The target was an antibiotic biosynthesis monooxygenase from Vibrionales, possibly a single domain of it, and the binder was a nanobody (VHH).

Target sequence: MDNSIFVTAELKIKDGIDREQAIKEIEQFCLDMQSEDGCLQATASYDSEDLQRVILWERYQNEAAIQAHFVMPHTQAFIEHGFADLVQAFKTQCQSQSQSQSQSQSQSQSQSAHKEGTAA

Starting nanobody: ELQLVESGGGLVQAGGSLTVSCAASGFIFGSSPSGWSRQAPGKERELVAAISDRGILHYADTVKGRFTISRDNAKNTLYLQMNSLKPEDTAMYYCAKAHYSRRSLKAYWGQGTQVTVSG

This is the structural model for those sequences.
Amino acid sequence: MDNSIFVTAELKIKDGIDREQAIKEIEQFCLDMQSEDGCLQATASYDSEDLQRVILWERYQNEAAIQAHFVMPHTQAFIEHGFADLVQAFKTQCQSQSQSQSQSQSQSQSQSAHKEGTAA
Amino acid sequence: ELQLVESGGGLVQAGGSLTVSCAASGFIFGSSPSGWSRQAPGKERELVAAISDRGILHYADTVKGRFTISRDNAKNTLYLQMNSLKPEDTAMYYCAKAHYSRRSLKAYWGQGTQVTVSG
Repeated sequence: MDNSIFVTAELKIKDGIDREQAIKEIEQFCLDMQSEDGCLQATASYDSEDLQRVILWERYQNEAAIQAHFVMPHTQAFIEHGFADLVQAFKTQCQSQSQSQSQSQSQSQSQSAHKEGTAA
Repeated sequence: ELQLVESGGGLVQAGGSLTVSCAASGFIFGSSPSGWSRQAPGKERELVAAISDRGILHYADTVKGRFTISRDNAKNTLYLQMNSLKPEDTAMYYCAKAHYSRRSLKAYWGQGTQVTVSG
């Protein structure tokens, strides 16, 4: 809880992909993530208005768990199947409960930066 | 273009040792997480070991204490040293690497190297 890291990822189901099949793949991916030693949460939610939008709600024990997640066979298989594109992901942590009334709001930097990478 | 090529597989007796290696071109192993997976006949591919960009190690319970993952950044090579091998370790071993950012996620693995443990 204190050191856990949240990953929130927006996916877009690709044009022309059967949505029911993509959901099946995404749900299985969440189950596979839940089996990872360092994964504390993996859940998908589906936008009711933009039927291609999916949000993954993930939580990991620490940064090492996140990095192990990316080399897991199920993660790599999900990427290779290509039912959805990554639109954006954020890596965030809860702020300490020890905030005082003089709170230094400088801790707003604890949120993910707006860095973007490019696909290879 | 990133390419991963595994080598060093072969036949070994139970109780023996073997080291497999993975050479990368186009990327540096230390820039992202890397690992070894294996697929035994009739089974799904499973993660064996991983090493983070900062050198944090992870091992599957079935290989802890017997296998060691390491990385040589100067040679851009990932290694898996396997000791006290058992017949159940027989599998195709794959080197894997992720390349990810806030807006991109790519997976890479090679064609694999066969490890066969007799006895």

The site comprised a largely helical stretch of the target, from Glu63 to Glu80, and a strand from Leu86 to Lys91. Residues were numbered sequentially along each chain, without an antibody scheme. All structures and effects on binding were computed, and none was measured. Each mutant was built on and compared with the running best, initially the starting nanobody.

## Mutant 1

With asparagine in place of Asp53 (CDR2) and glutamate in place of Tyr100 (CDR3), predicted affinity fell. Asp53 had hydrogen-bonded to target Gln67, and Tyr100 had rested against target Phe70. The mutant could not be placed reliably. A carboxylate would suit a phenyl ring poorly, but the two swaps were not separated here.

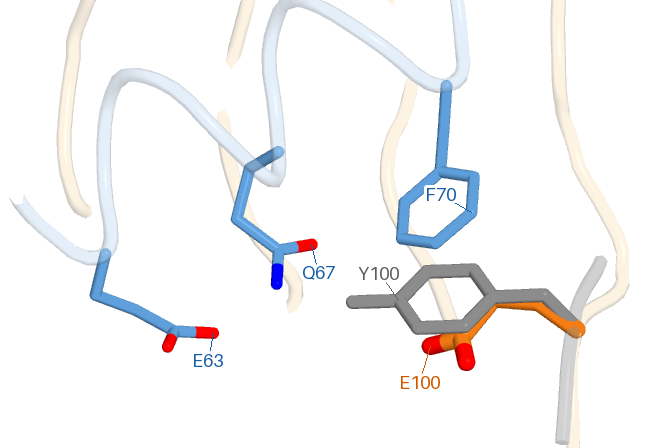
Glutamate (orange) in place of Tyr100 (gray), with target Glu63, Gln67 and Phe70 in blue. These views use one predicted model apiece and draw its polar contacts as dashes; the description keeps to bonds found in a majority of the models.

## Mutant 2

Threonine in place of Arg102 (CDR3) was predicted to be deleterious. The arginine had formed a main-chain hydrogen bond with target Ala89 and lain against target Phe90. Threonine's shorter reach may have mattered, but no dependable binding mode emerged to show this.

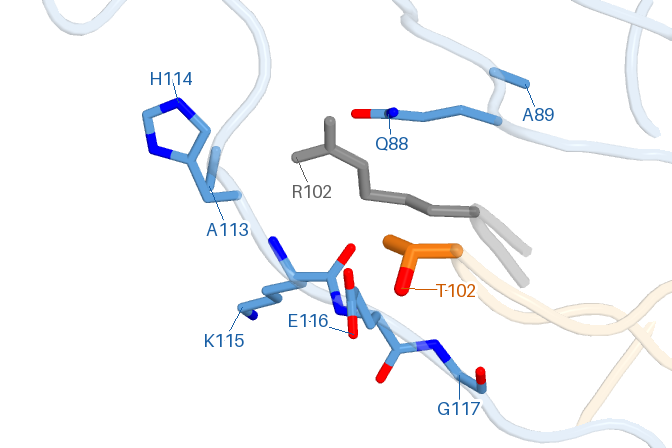
Threonine in place of Arg102, overlaid on the earlier pose, near target Gln88, Ala89 and Lys115.

## Mutant 3

Tyrosine in place of His58 (CDR2) was predicted to be neutral and was not kept. Histidine had only grazed target Asp37, whereas tyrosine lay against target Ala68, and binder Ile56 gained contact with target Glu63. This extra packing apparently offered no net benefit.

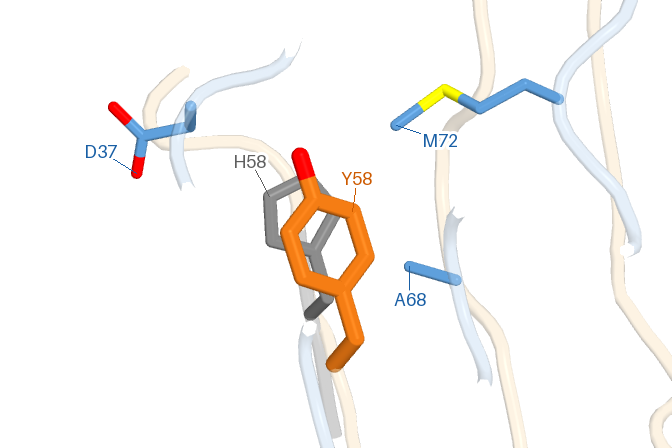
Tyrosine in place of His58, with target Asp37, Ala68 and Met72.

## Mutant 4

With tyrosine in place of Pro33 (CDR1), predicted affinity was essentially unchanged, and proline stayed. Tyrosine kept proline's contact with target Gln67 and also reached target Phe70. Binder Ser34 and Ile51 gained backbone hydrogen bonds to that glutamine, and binder Ala50 settled against it. The contacts did not explain why these additions brought no advantage.

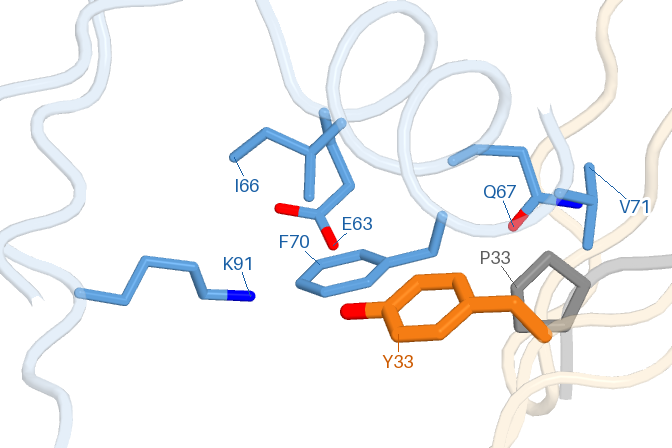
Tyrosine in place of Pro33, with target Gln67, Phe70 and Val71.

## Mutant 5

Phenylalanine in place of Ala107 (CDR3) was expected to reduce affinity. The alanine had sat against target Gln76 and Ile79, and the mutant's position on the target was uncertain. A space suited to a methyl group probably could not hold a ring.

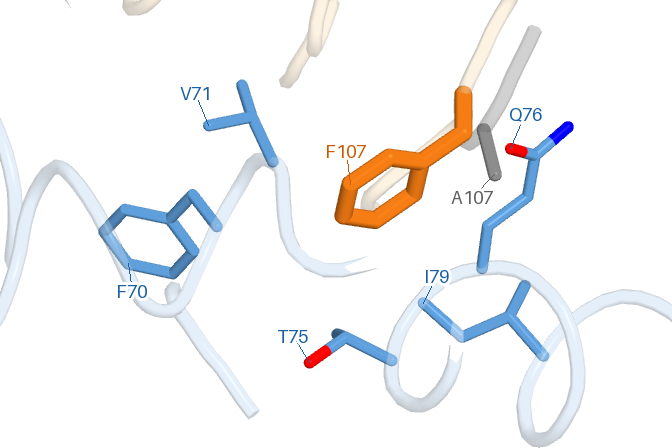
Phenylalanine in place of Ala107, with target Thr75, Gln76 and Ile79.

## Mutant 6

With isoleucine in place of Arg102 (CDR3), predicted affinity decreased. Arginine's contacts with target Ala89 and Phe90 gave way to a poorly defined complex. Isoleucine generally favors extended backbones, so that tendency alone seemed insufficient for pairing with the target strand.

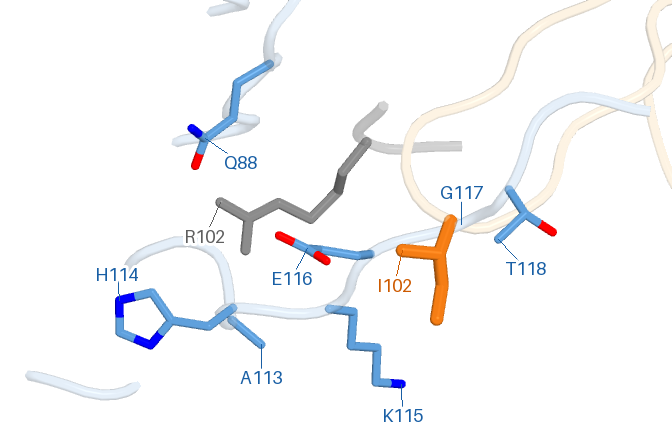
Isoleucine in place of Arg102, overlaid on the earlier pose, near target Gln88, His114 and Lys115.

## Mutant 7

Asparagine in place of Ser52 (CDR2), together with isoleucine in place of Arg103 (CDR3), was predicted to be deleterious. Asparagine kept serine's contact with target Gln67 and added a backbone hydrogen bond to it. Either side chain at 103 only brushed target Leu86, Val87 and Gln88. Binder Pro33 reached target Phe70, while binder Ile56 met target Glu63 and gained a backbone hydrogen bond to Gln67. These gains left the decline unexplained, and neither swap could be singled out.

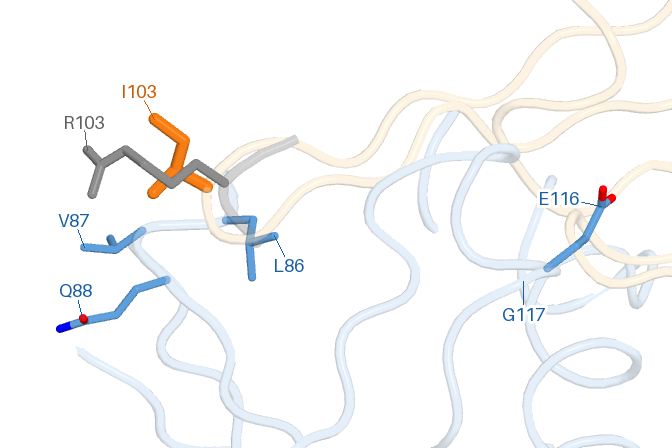
Isoleucine in place of Arg103, with target Leu86, Val87 and Gln88.

## Mutant 8

With leucine in place of Ala98 (CDR3), predicted affinity fell sharply. Alanine had lain directly against target Phe70, and the mutant yielded no trustworthy arrangement. The larger side chain probably crowded a ring already flanked by binder Tyr100 and Leu105.

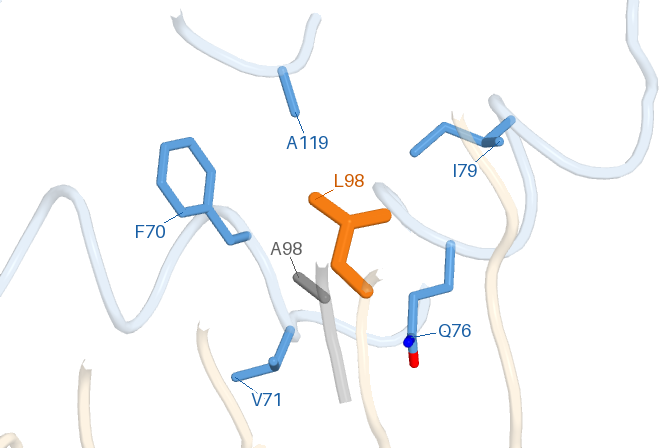
Leucine in place of Ala98, with target Phe70, Val71 and Ile79.

## Mutant 9

Isoleucine in place of Gly35 (CDR1) was predicted to be strongly deleterious. Glycine had made only glancing contact with target Val71, and the mutant could not be positioned with confidence. The absence of a side chain may have been what let the target helix approach.

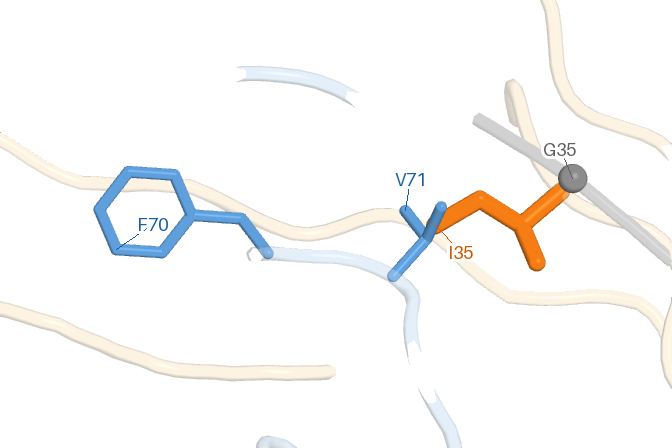
Isoleucine in place of Gly35, overlaid on the earlier pose, near target Phe70 and Val71.

## Mutant 10

With asparagine in place of Tyr100 (CDR3), predicted affinity decreased. Tyrosine had packed against target Phe70, whereas asparagine's contacts could not be assigned reliably. Replacing the ring was thus costly by itself, suggesting that lost aromatic packing also contributed in mutant 1.

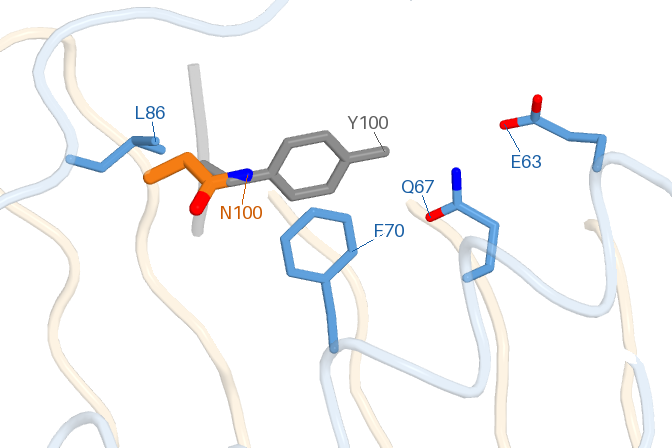
Asparagine in place of Tyr100, with target Gln67, Phe70 and Leu86.

## Mutant 11

Tryptophan in place of Arg102 (CDR3) was expected to reduce affinity greatly. Where arginine had engaged target Ala89 and Phe90, tryptophan gave no well-defined complex. A broad, rigid indole was presumably a poor substitute for a slender, charged chain.

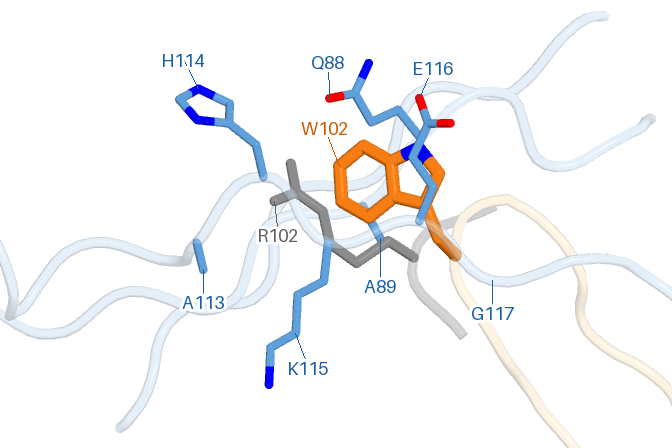
Tryptophan in place of Arg102, overlaid on the earlier pose, near target Gln88, Ala89 and His114.

## Mutant 12

With leucine in place of Ala107 (CDR3), predicted affinity fell steeply. Alanine's fit against target Gln76 and Ile79 was replaced by an uncertain binding mode. Since aromatic and aliphatic replacements both fared worse, size was the likely constraint.

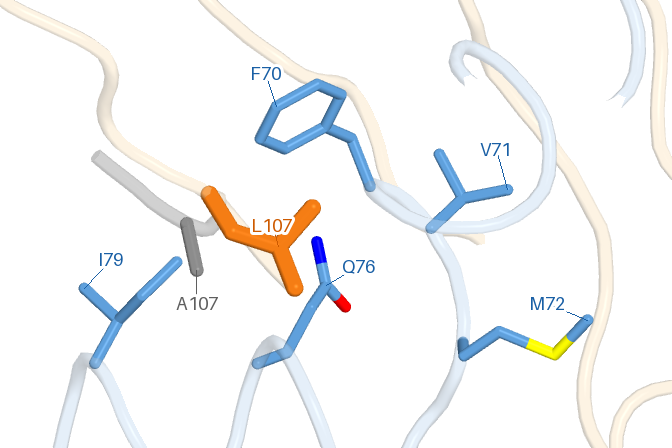
Leucine in place of Ala107, overlaid on the earlier pose, near target Phe70, Gln76 and Ile79.

## Mutant 13

Leucine in place of Arg102 (CDR3) was predicted to be highly deleterious. Leucine could in principle make the same main-chain bond to target Ala89, yet no reliable pose was found. Nonpolar bulk apparently did not replace what arginine supplied beside target Phe90.

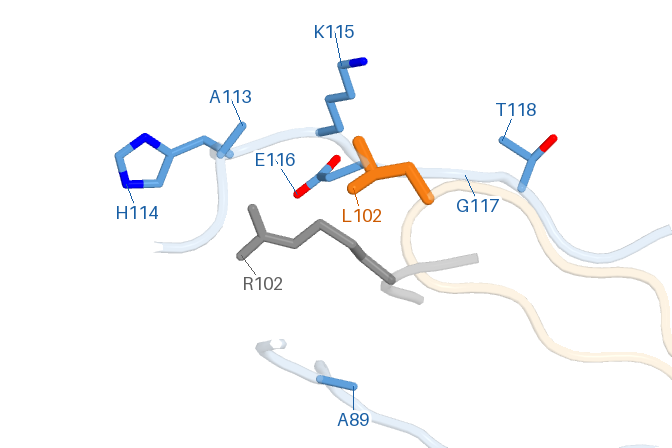
Leucine in place of Arg102, overlaid on the earlier pose, near target Ala89, His114 and Glu116.

## Mutant 14

With lysine in place of Arg102 (CDR3), predicted affinity fell. The contacts with target Ala89 and Phe90 disappeared, and lysine merely skimmed target Lys115. Positive charge alone therefore seemed inadequate. Arginine's length or flat guanidinium group may have helped seat the loop, although the contacts did not establish this.

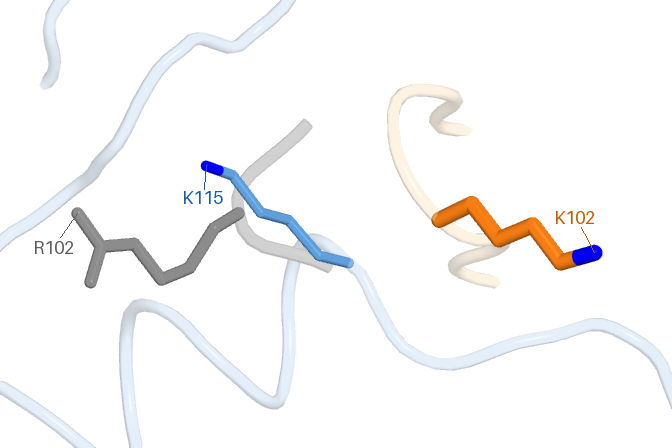
Lysine in place of Arg102 near target Lys115, with the earlier binder overlaid on the new pose.

## Mutant 15

With threonine in place of Ser52 (CDR2), predicted affinity rose, and this mutant became the running best. Serine had contacted target Gln67, and threonine reached target Ala64 as well. Its extra methyl group may have improved packing against the helix, but the binder's pose also shifted, so the benefit may have been specific to that arrangement.

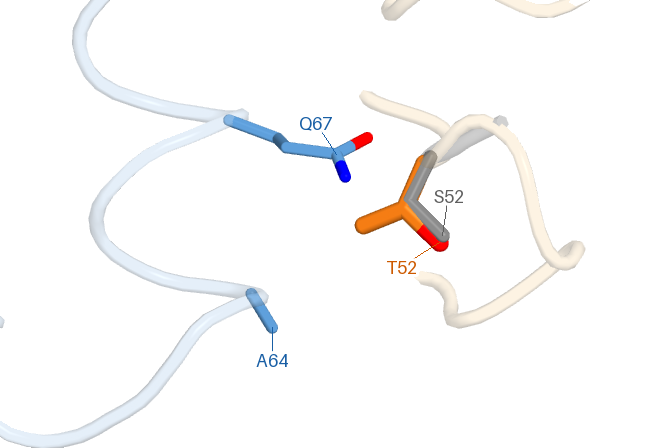
Threonine in place of Ser52 near target Ala64 and Gln67, with the earlier binder overlaid on the new pose.

## Mutant 16

Valine in place of Pro33 (CDR1), together with threonine in place of His99 (CDR3), was predicted to be beneficial, and both swaps joined Thr52 in the running best. Valine extended proline's contact with target Gln67 to the nonpolar Phe70 and Val71. Binder Tyr100 gained packing and a hydrogen bond with target Gln67, and binder Ala96 met target Val71. Neither residue at 99 touched the target consistently. Valine offered the more visible explanation, but Thr99 could have acted through loop shape, and neither was tried alone.

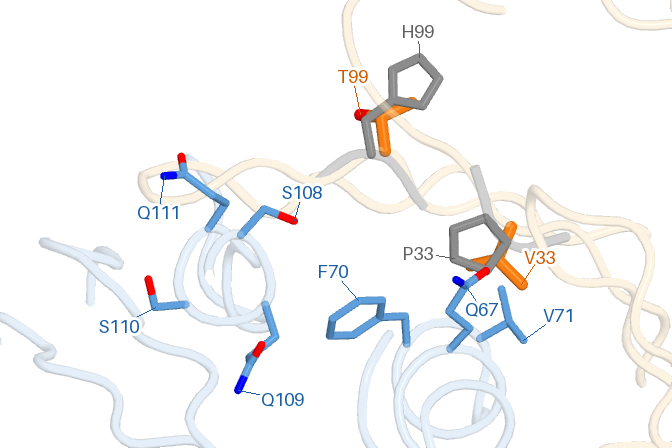
Valine in place of Pro33 and threonine in place of His99, with target Gln67, Phe70 and Val71.

## Mutant 17

Valine in place of Leu105 (CDR3) was expected to reduce affinity, so leucine was retained. Both side chains contacted target Phe70 and Ile79. With the partners unchanged, the shorter valine may simply have filled this hydrophobic patch less completely.

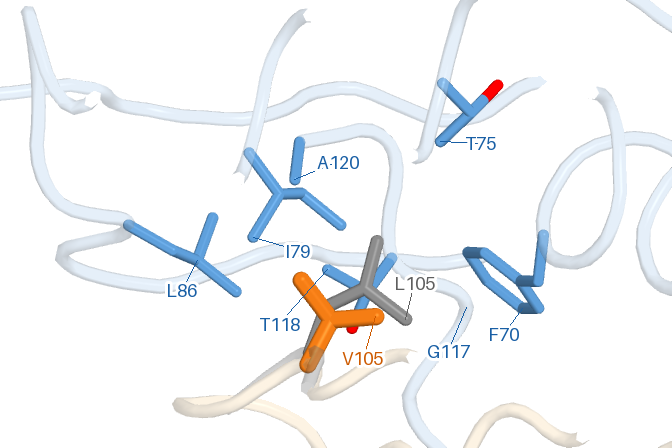
Valine in place of Leu105, with target Phe70, Ile79 and Leu86.

## Mutant 18

With serine in place of Thr52 (CDR2), predicted affinity increased, and this return to the starting residue was carried forward. Serine kept target Gln67 but gave up target Ala64, while binder Ile56 gained contact with target Glu63 and Ala64. Binder Asp53 lost its hydrogen bonds to target Gln67, and binder Ala96 left target Val71. The preference at 52 had reversed since mutant 15, suggesting that with Val33 and Thr99 present, the smaller residue let CDR2 settle more favorably.

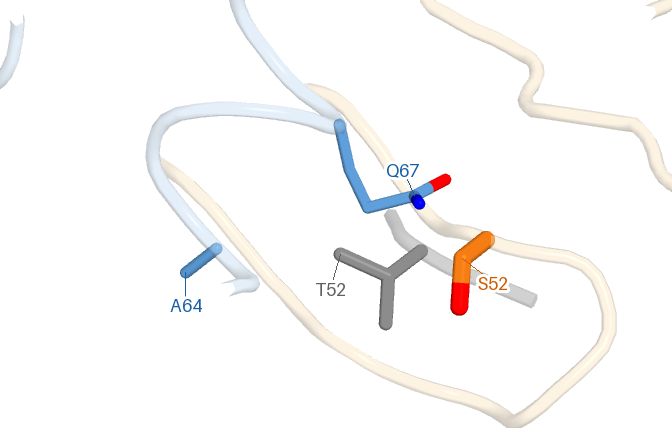
Serine in place of Thr52, with target Ala64 and Gln67.

## Mutant 19

With alanine in place of Val33 (CDR1) and methionine in place of Leu105 (CDR3), predicted affinity fell sharply, and neither swap was kept. Alanine still touched target Gln67 and gained a backbone hydrogen bond to it, but no longer reached target Phe70 or Val71. Methionine preserved leucine's contacts with target Phe70 and Ile79. Binder Leu47 and Ile56 parted from target Ala68 and Glu63, respectively, and binder Tyr100 lost its hydrogen bond to Gln67. Reduced packing at 33 was a plausible cause, though a cost from the flexible methionine could not be excluded.

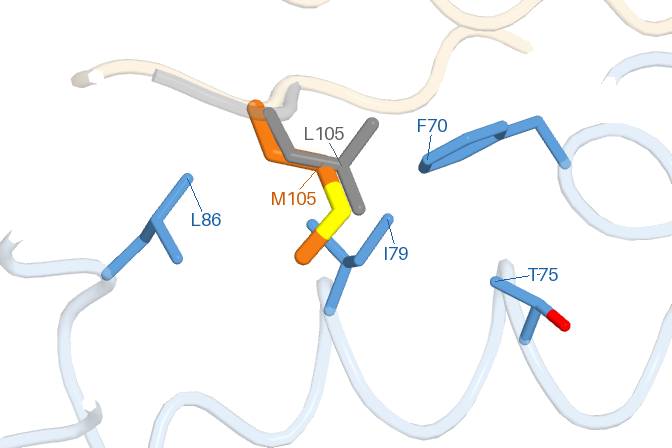
Methionine in place of Leu105, with target Phe70, Thr75, Ile79 and Leu86.

## Final design and target preferences

The best design overall was mutant 18. It differed from the start only by valine in place of Pro33 and threonine in place of His99, yet its predicted affinity was far higher, and its interface was modelled with confidence.

Final nanobody: ELQLVESGGGLVQAGGSLTVSCAASGFIFGSSVSGWSRQAPGKERELVAAISDRGILHYADTVKGRFTISRDNAKNTLYLQMNSLKPEDTAMYYCAKATYSRRSLKAYWGQGTQVTVSG

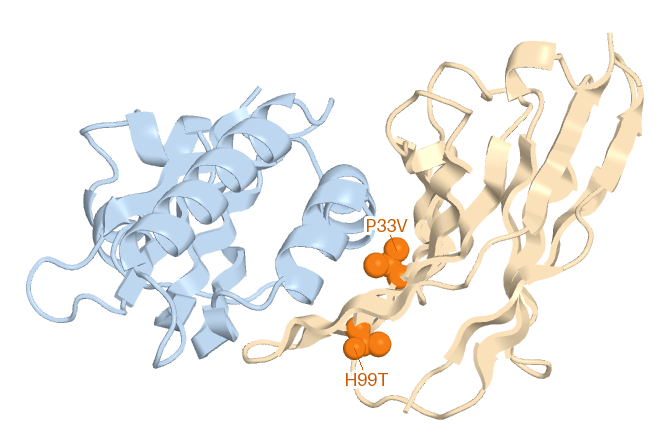
The final complex, with the target in pale blue, the binder in pale orange and the side chains that differ from the start as orange spheres.

The predictions favored a closely fitted nonpolar surface around target Phe70, Val71 and Ile79. The binder supplied it with valine at 33 (alongside Thr99), alanine at 98 and 107, leucine at 105 and an aromatic Tyr100, which also hydrogen-bonded to target Gln67. At binder position 102, whose backbone paired with target Ala89, arginine was preferred to every replacement tried, including lysine.

Around this core, framework Arg45, Leu47 and Trp109 lay against the target's helical stretch, binder Ile56 covered target Glu63 and Ala64, and binder Arg54 formed a salt bridge with that glutamate. None of these binder positions was varied. Like charges remained close between binder Arg54 and target Lys91, and between binder Asp61 and target Asp37, at an untested cost.

At binder position 52 the predictions favored a small hydroxyl-bearing residue, with serine ahead once Val33 and Thr99 were present. They disfavored bulk at binder Gly35, Ala98 and Ala107, loss of the ring at 100 and shortening at 105, and they did not reliably reward added contacts or hydrogen bonds.